Mutating a minibinder against the heat shock protein Hsp15

The target was the ribosome-associated heat shock protein Hsp15 from Bacteroidota, possibly a single domain of it: MSESKRIDKWLWSVRIFKTRSLATEACKGGKVKLNGDPVKPARELKAGDEISFKQSIITRTVKVLAFPPSRVAAKLVAGFMDDLTPAEEYQRLKDMRELGPSVFHTGKGRPTKRNRRKLDNLF

The starting design was an 87-residue minibinder: QPPYSSEMLKFYMKNMLRRAKRFAKEITRENYKEYFSWAMRTIDFLDGAMEYAEDNEEELKKLLKVEDKVAELAQRAYELMKEEEAQ

Modelled complex:
């Protein structure tokens, strides 16, 4: 019971992190907040808790609904959490993805087939 | 199968991290567009690399660290773009 309610295990179980170690490191690194506060990876969750975490370029917020005994299939995740992320965060992600690549989009910006073969020159 | 070897990926990540740190120091209102484009392309590549890594924890940790640094640059560039639009 207490093991399944650890925040690091829960985050892995609902597929927010690909591995438990990554979830543990995110908690230790301050990338995960519980009800607005930094959290230790062993912190015990309860239903109704709100967890926020950085995922790539946006911050997501979810409400804990239930505690799976192990990692669940992606289609089942919605039964264990509600997505409370402000719509503005998702809009910002959309804007950055649409505008970022195109901001410097002259004949140089988009890779051609030849340029794709030289990936080591792009990064 | 990814379009690169493990050795090539390590080289790419080293360059990405070095460039992200340098670009963060150089970015200005006059030059942010190139850094924004580079940062978003780099994030797209890193997202794809994490798909190929599957559950390789060591590789995933390295990729996420690099992505975090590049994402900081992307966010800064985005803020500069929004400031320009507000004028």
């Amino acid at each position: 019971m207490s093991e399944s309610k650890r925040i690091d295990k829960w985050l892995w179980s609902v597929r927010i992190f690909k591995t438990r170690s990554l979830a543990t490191e995110a908690c230790k690194g301050g990338k995960v907040k519980l009800n607005g506060d930094p959290v230790k990876p062993a912190r015990e969750l309860k239903a109704g808790d709100e967890i926020s975490f950085k995922q790539s370029i946006i911050t997501r917020t979810v409400k804990v609904l239930a505690f799976p005994p192990s990692r669940v299939a992606a289609k089942l995740v919605a039964g264990f959490m509600d997505d409370l992320t402000p719509a503005e965060e998702y809009q910002r992600l959309k804007d950055m993805r649409e505008l970022g690549p195109s901001v410097f989009h002259t004949g140089k910006g988009r890779p051609t087939k030849r340029n794709r073969r030289k990936l080591d020159n792009l990064f | 199968q990814p379009p690169y070897s493990s050795e090539m990926l390590k080289f790419y990540m080293k360059n990405m991290l070095r460039r992200a740190k340098r670009f963060a120091k150089e970015i200005t209102r006059e030059n942010y567009k190139e850094y924004f484009s580079w940062a978003m392309r780099t994030i797209d590549f890193l997202d794809g690399a994490m798909e190929y890594a599957e559950d390789n924890e060591e590789e995933l940790k390295k990729l996420l660290k690099v992505e975090d640094k590049v994402a900081e640059l992307a966010q800064r560039a985005y803020e500069l773009m929004k400031e320009e639009e507000a004028q």

The binder's second and third helices lay against a largely hydrophobic patch of the target, including Ile57, Met96, Leu99 and Gly100, and reached a more polar region around target Leu22. Its first helix approached the target's tail at Phe123.

None of these binders was made or assayed, so every structure and binding effect is a prediction. Each mutant was built from the best design so far, called the template, and compared with it. Mutations were always in the binder.

The first mutant changed Met16 to Glu and Ala71 to Tyr. The methionine had rested on target Phe123, and the alanine on target Ile57. The result was a large predicted loss, with no reliable binding position. A charge beside an aromatic ring or a bulky residue in a tight space could each have been responsible.

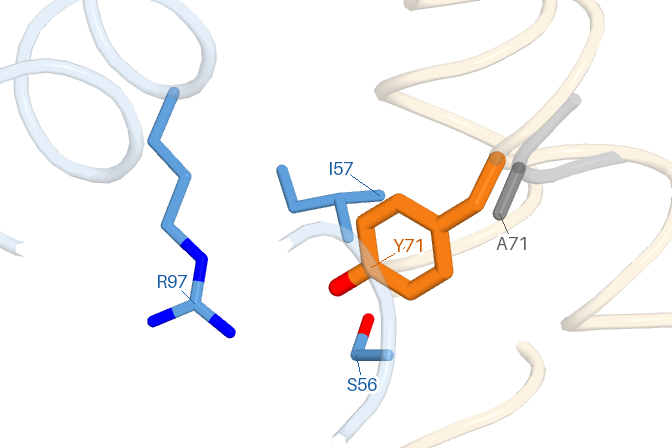
Ala71 to Tyr, overlaid on the template's pose near target Ser56, Ile57 and Arg97, with the old side chain gray, the new one orange and target residues blue. Only one of the repeated predictions is pictured each time, with dashes for its possible hydrogen bonds; only those that persist from model to model count as bonds in the text.

Next came Ala74 to Met, where the alanine had just grazed target Met96. This mutant ranked far lower and could not be placed with confidence. There was probably too little room for a long side chain.

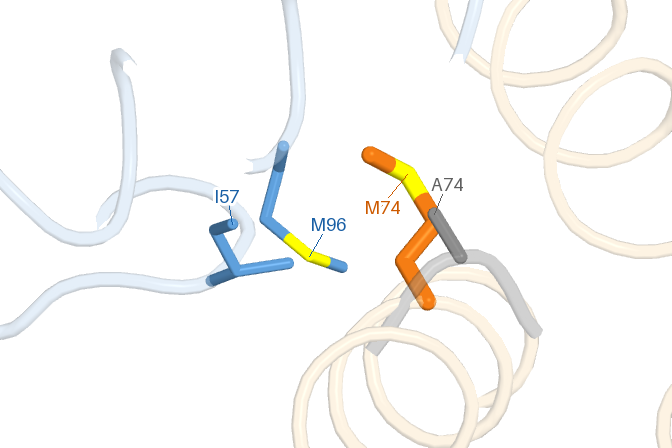
Ala74 to Met, beside target Ile57 and Met96.

Leu60 to Val and Leu64 to Val were tried together. Both leucines had leaned on target Leu22, and Leu60 also on target Lys18. A large predicted loss followed, leaving the binding arrangement uncertain. Valine is shorter and less suited to helices, so the pair may have cost both reach and helix stability.

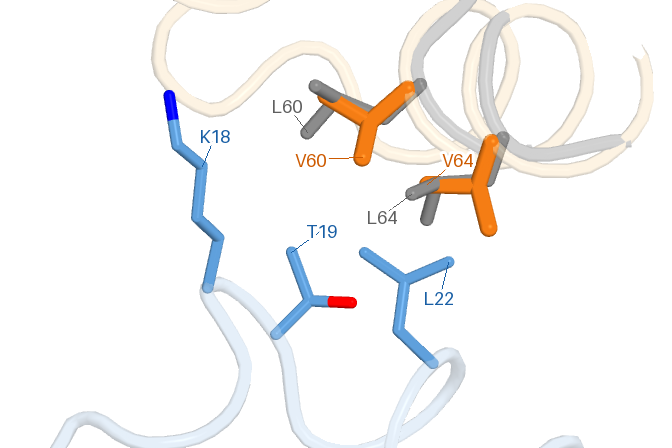
Leu60 to Val and Leu64 to Val, overlaid on the template's pose near target Lys18, Thr19 and Leu22.

Glu67 to Arg reversed the charge of a residue that had brushed target Ser56. The mutant ranked lower. Yet the arginine lay against that serine and hydrogen-bonded to it, so the contacts did not explain the result.

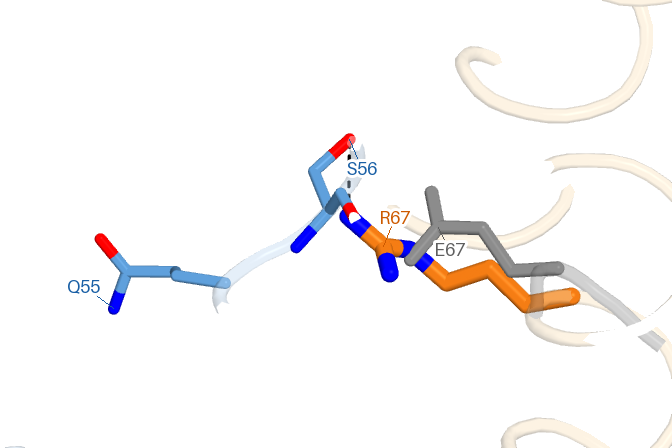
Glu67 to Arg, with target Gln55 and Ser56.

Ala71 to Ser added a hydroxyl to the methyl group sitting against target Ile57. It brought a predicted loss, and no dependable pose emerged. Serine is nearly as small as alanine, suggesting that this spot preferred a nonpolar, helix-friendly residue.

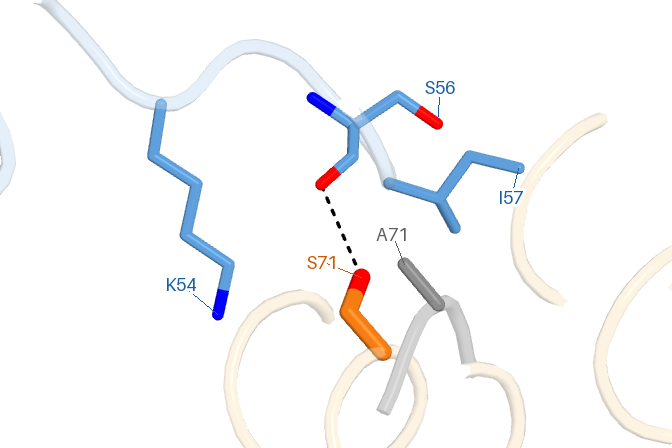
Ala71 to Ser, near target Lys54, Ser56 and Ile57.

Another mutant paired Glu34 to Tyr with Phe36 to Tyr. The glutamate had touched target Phe104, while the phenylalanine had nestled among target Met96, Leu99, Gly100 and Val103. The pair ranked lower, and its placement was unclear. Burying a hydroxyl at position 36 may have been costly, though the two effects were not separated.

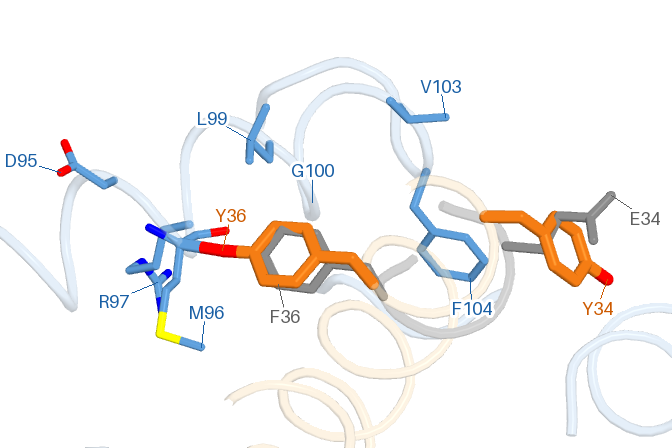
Glu34 to Tyr and Phe36 to Tyr, with target Met96, Leu99, Gly100, Val103 and Phe104.

Asp68 to Asn neutralized the salt-bridge partner of target Lys31. This gave a predicted loss, without a trustworthy model of the complex. Because the two side chains have similar shapes, the negative charge was probably what mattered.

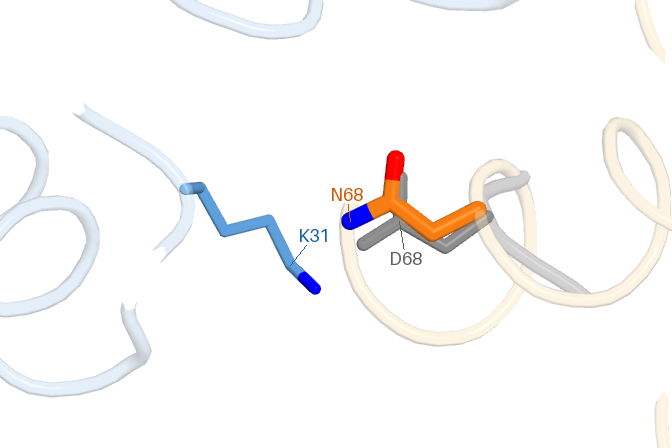
Asp68 to Asn, with target Lys31.

Pro3 to Leu, Met16 to Tyr and Met50 to Phe came as a set. The proline, in a loop, had no lasting contact; Met16 had touched target Phe123, and Met50 had made a backbone hydrogen bond to target Lys18. The ranking hardly moved, and the starting design remained the template. In a shifted pose, Phe50 met target Leu22, while Leu3 and Tyr16 had no steady partners. Binder Thr42 left target Phe123, and binder Glu57 left target Thr19. These changes may have cancelled out.

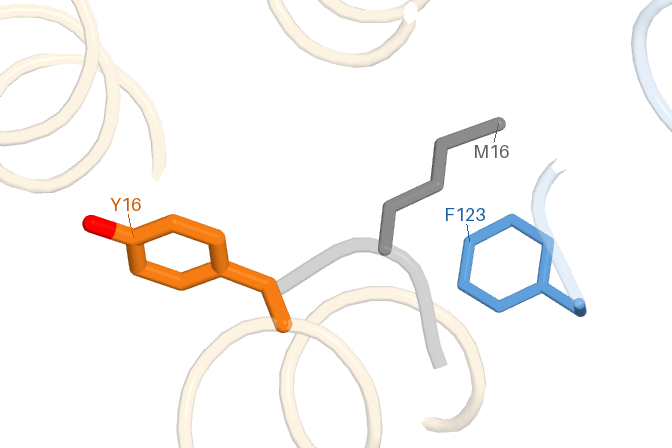
Met16 to Tyr, with target Phe123.

Phe36 to His altered only the ring seated among target Met96, Leu99, Gly100 and Val103. The predicted loss was large, and the binder found no convincing position. A smaller, more polar ring probably suited this greasy surface poorly, consistent with the earlier tyrosine result.

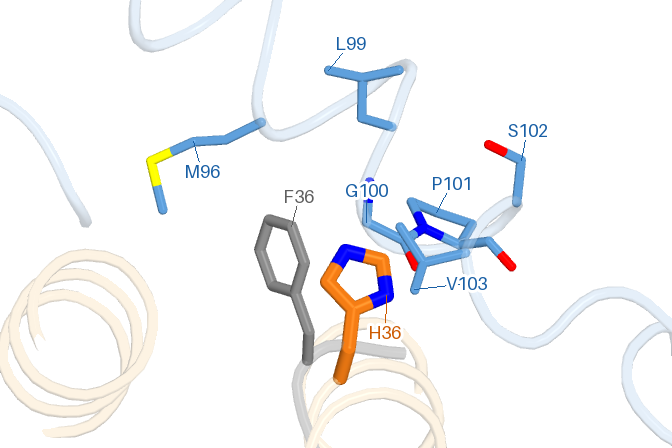
Phe36 to His, overlaid on the template's pose near target Met96, Leu99, Gly100 and Val103.

Pro3 to Glu and Gly48 to Glu changed two residues without steady target contacts. This mutant ranked higher and became the template. Neither glutamate held on to the target, but the binder shifted. Its Met16 and Phe45 now met target Leu122, and its Ile43 met target Ile57. Meanwhile, its Thr42 and Phe45 left target Phe123, and the backbone bond to target Lys18 disappeared. Extra negative charge may have complemented a target rich in lysine and arginine, although no direct contact showed this.

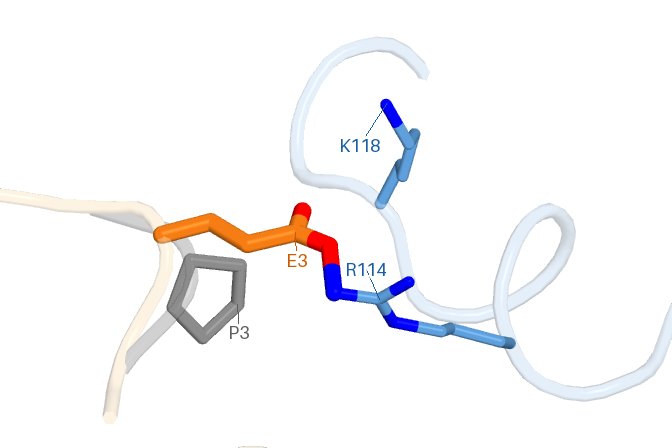
Pro3 to Glu, with the old binder overlaid on the new pose, near target Arg114 and Lys118.

On that template came Ser37 to Gly, Arg41 to Leu and Asp47 to Glu. The serine had skimmed target Gly100 and Val103, the arginine had lain against target Leu122, and the aspartate had hydrogen-bonded to target Ser56. A predicted gain carried all three mutations forward. Gly37 lightly touched target Gly100 and Phe104, Leu41 met target Leu119, and Glu47 kept the serine bond while adding a salt bridge to target Arg97. The pose shifted again, restoring contacts with target Lys18 and Thr19 while shedding some with target Leu122 and Ile57. Glutamate's longer reach and leucine's hydrophobic fit were plausible contributors, but neither was isolated.

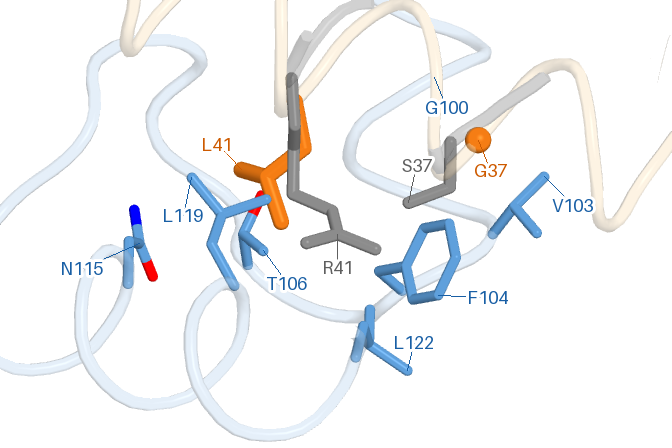
Arg41 to Leu and Ser37 to Gly, with target Gly100, Val103, Phe104, Leu119 and Leu122.

Leu41 to Val, Thr42 to Trp and Met50 to Glu followed. The leucine had contacted target Leu119, the threonine had no regular partner, and the methionine had regained its backbone bond to target Lys18. The mutant ranked about level and was not kept. Val41 touched target Leu122, and Trp42 hydrogen-bonded to that residue's backbone while resting on target Phe123. Binder Tyr12 reached target Leu119, but Glu50 only grazed target Lys18. Closer contact at the tail may have offset the missing bond.

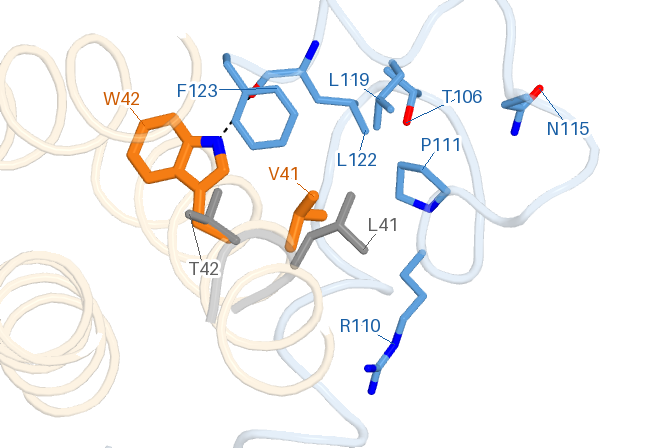
Leu41 to Val and Thr42 to Trp, with target Leu119, Leu122 and Phe123.

Glu48 to Gly restored the original residue where the glutamate had made no lasting contact. The ranking was essentially unchanged, and the template kept Glu48. Glycine also found no partner, and binder Leu41 slipped off target Leu119. Glu48 therefore seemed dispensable here, hinting that Glu3 had mattered more earlier, although the background had since changed.

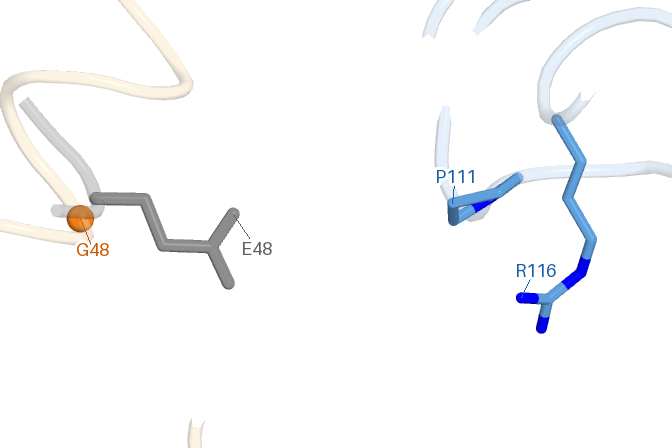
Glu48 to Gly, with target Pro111 and Arg116.

Met16 to Phe, Glu47 to Trp and Lys61 to Thr were then combined. The methionine had touched target Phe123, the glutamate had bonded to target Ser56 and Arg97, and the lysine had hydrogen-bonded to target Ser21. Together they ranked far lower. Phe16 had no steady contact, Trp47 merely brushed target Ser56, and Thr61 hydrogen-bonded to target Glu25. Among other rearrangements, binder Glu51 gained a salt bridge to target Lys18, while binder Glu57 lost its bond to target Thr19 and approached target Glu25. That repulsion and the missing bridge to target Arg97 were plausible causes.

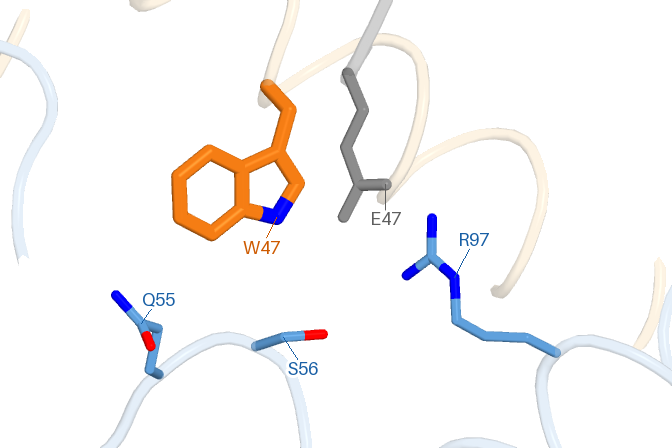
Glu47 to Trp, with target Gln55, Ser56 and Arg97.

Ala74 to Leu revisited the alanine in faint contact with target Met96. The outcome was a predicted loss. Leucine pressed against target Ile57 and Met96, and some contacts appeared farther away. However, binder Phe36 left target Gly100, binder Met40 left target Ile57, and binder Glu47 lost its bond to target Ser56. As with methionine, added bulk seemed to disturb a close fit.

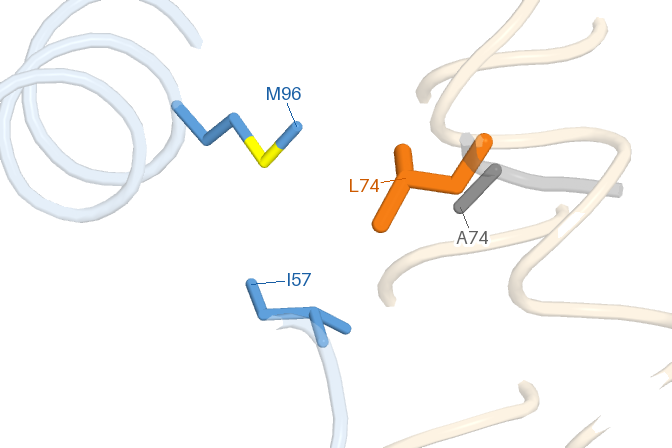
Ala74 to Leu, beside target Ile57 and Met96.

Gln75 to Ile replaced a residue that, in this template, only skimmed target Ile57, Arg92 and Met96. It produced a predicted gain and became the template. Ile75 settled against target Ile57, while binder Asp68 and Ala71 gained close contacts with target Lys31 and Ser56, respectively. A nonpolar side chain probably covered the hydrophobic patch better than a loosely engaged amide.

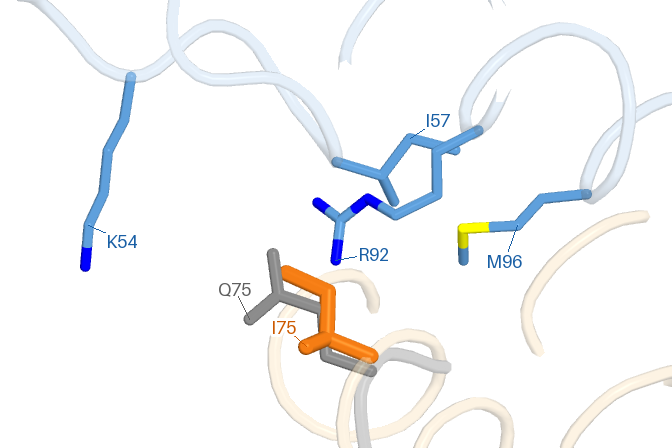
Gln75 to Ile, with target Lys54, Ile57, Arg92 and Met96.

Leu17 to Glu put a charge at a first-helix position with no steady target contact. The mutant ranked lower. Glu17 touched target Phe123, but the binder adopted a different pose. The leucine may have helped hold the binder's own helices together, something the interface contacts could not establish.

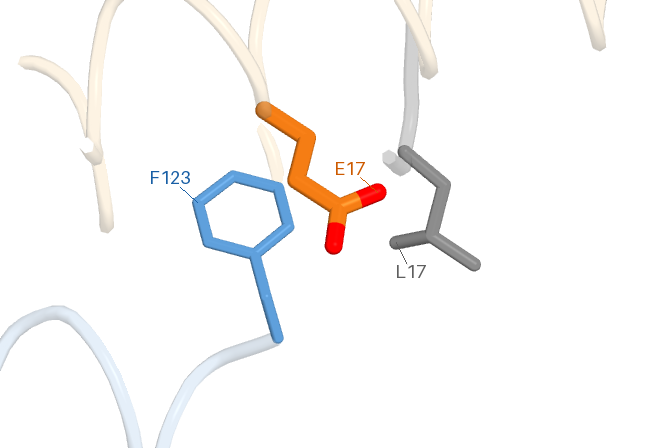
Leu17 to Glu, with the old binder overlaid on the new pose, near target Phe123.

The best design thus carried Pro3 to Glu, Ser37 to Gly, Arg41 to Leu, Asp47 to Glu, Gly48 to Glu and Gln75 to Ile. It ranked far higher than the start and had a confidently predicted interface.

Its sequence was: QPEYSSEMLKFYMKNMLRRAKRFAKEITRENYKEYFGWAMLTIDFLEEAMEYAEDNEEELKKLLKVEDKVAELAIRAYELMKEEEAQ

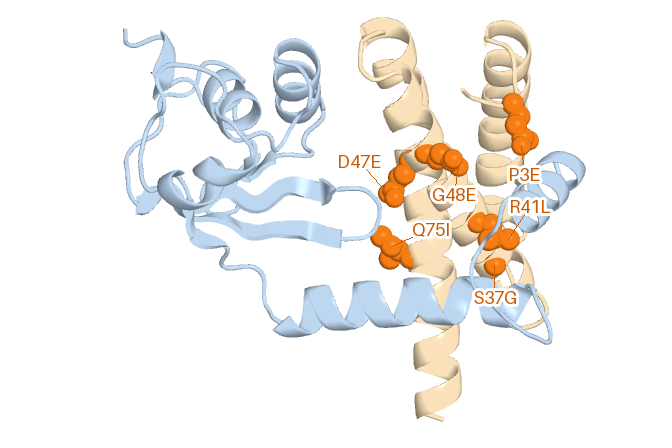
The final complex, with the target pale blue, the binder pale orange and side chains that differ from the start as orange spheres.

Overall, the predictions favored a hydrophobic center, with binder Phe36, Met40, Ile75, Tyr78 and Met81 covering target Ile57, Met96, Leu99 and Gly100, and small alanines at binder positions 71 and 74. On the flanks, binder Leu60 and Leu64 covered target Leu22, binder Leu41 met target Phe104 and Leu119, and binder Tyr12 and Met16 met target Phe123. Several of these roles rested on modelled contacts or combined mutations alone.

Around those patches, the favored design matched charges, pairing binder Glu47, Asp68 and Lys61 with target Arg97, Lys31 and Glu25, respectively. Binder Glu57 hydrogen-bonded to target Thr19 and Ser21, and binder Glu67 to target Ser56. In the binder, the predictions argued against a polar ring at 36, a hydroxyl at 71, extra bulk at 74, an acid at 17, and giving up the negative charge at 67 or 68.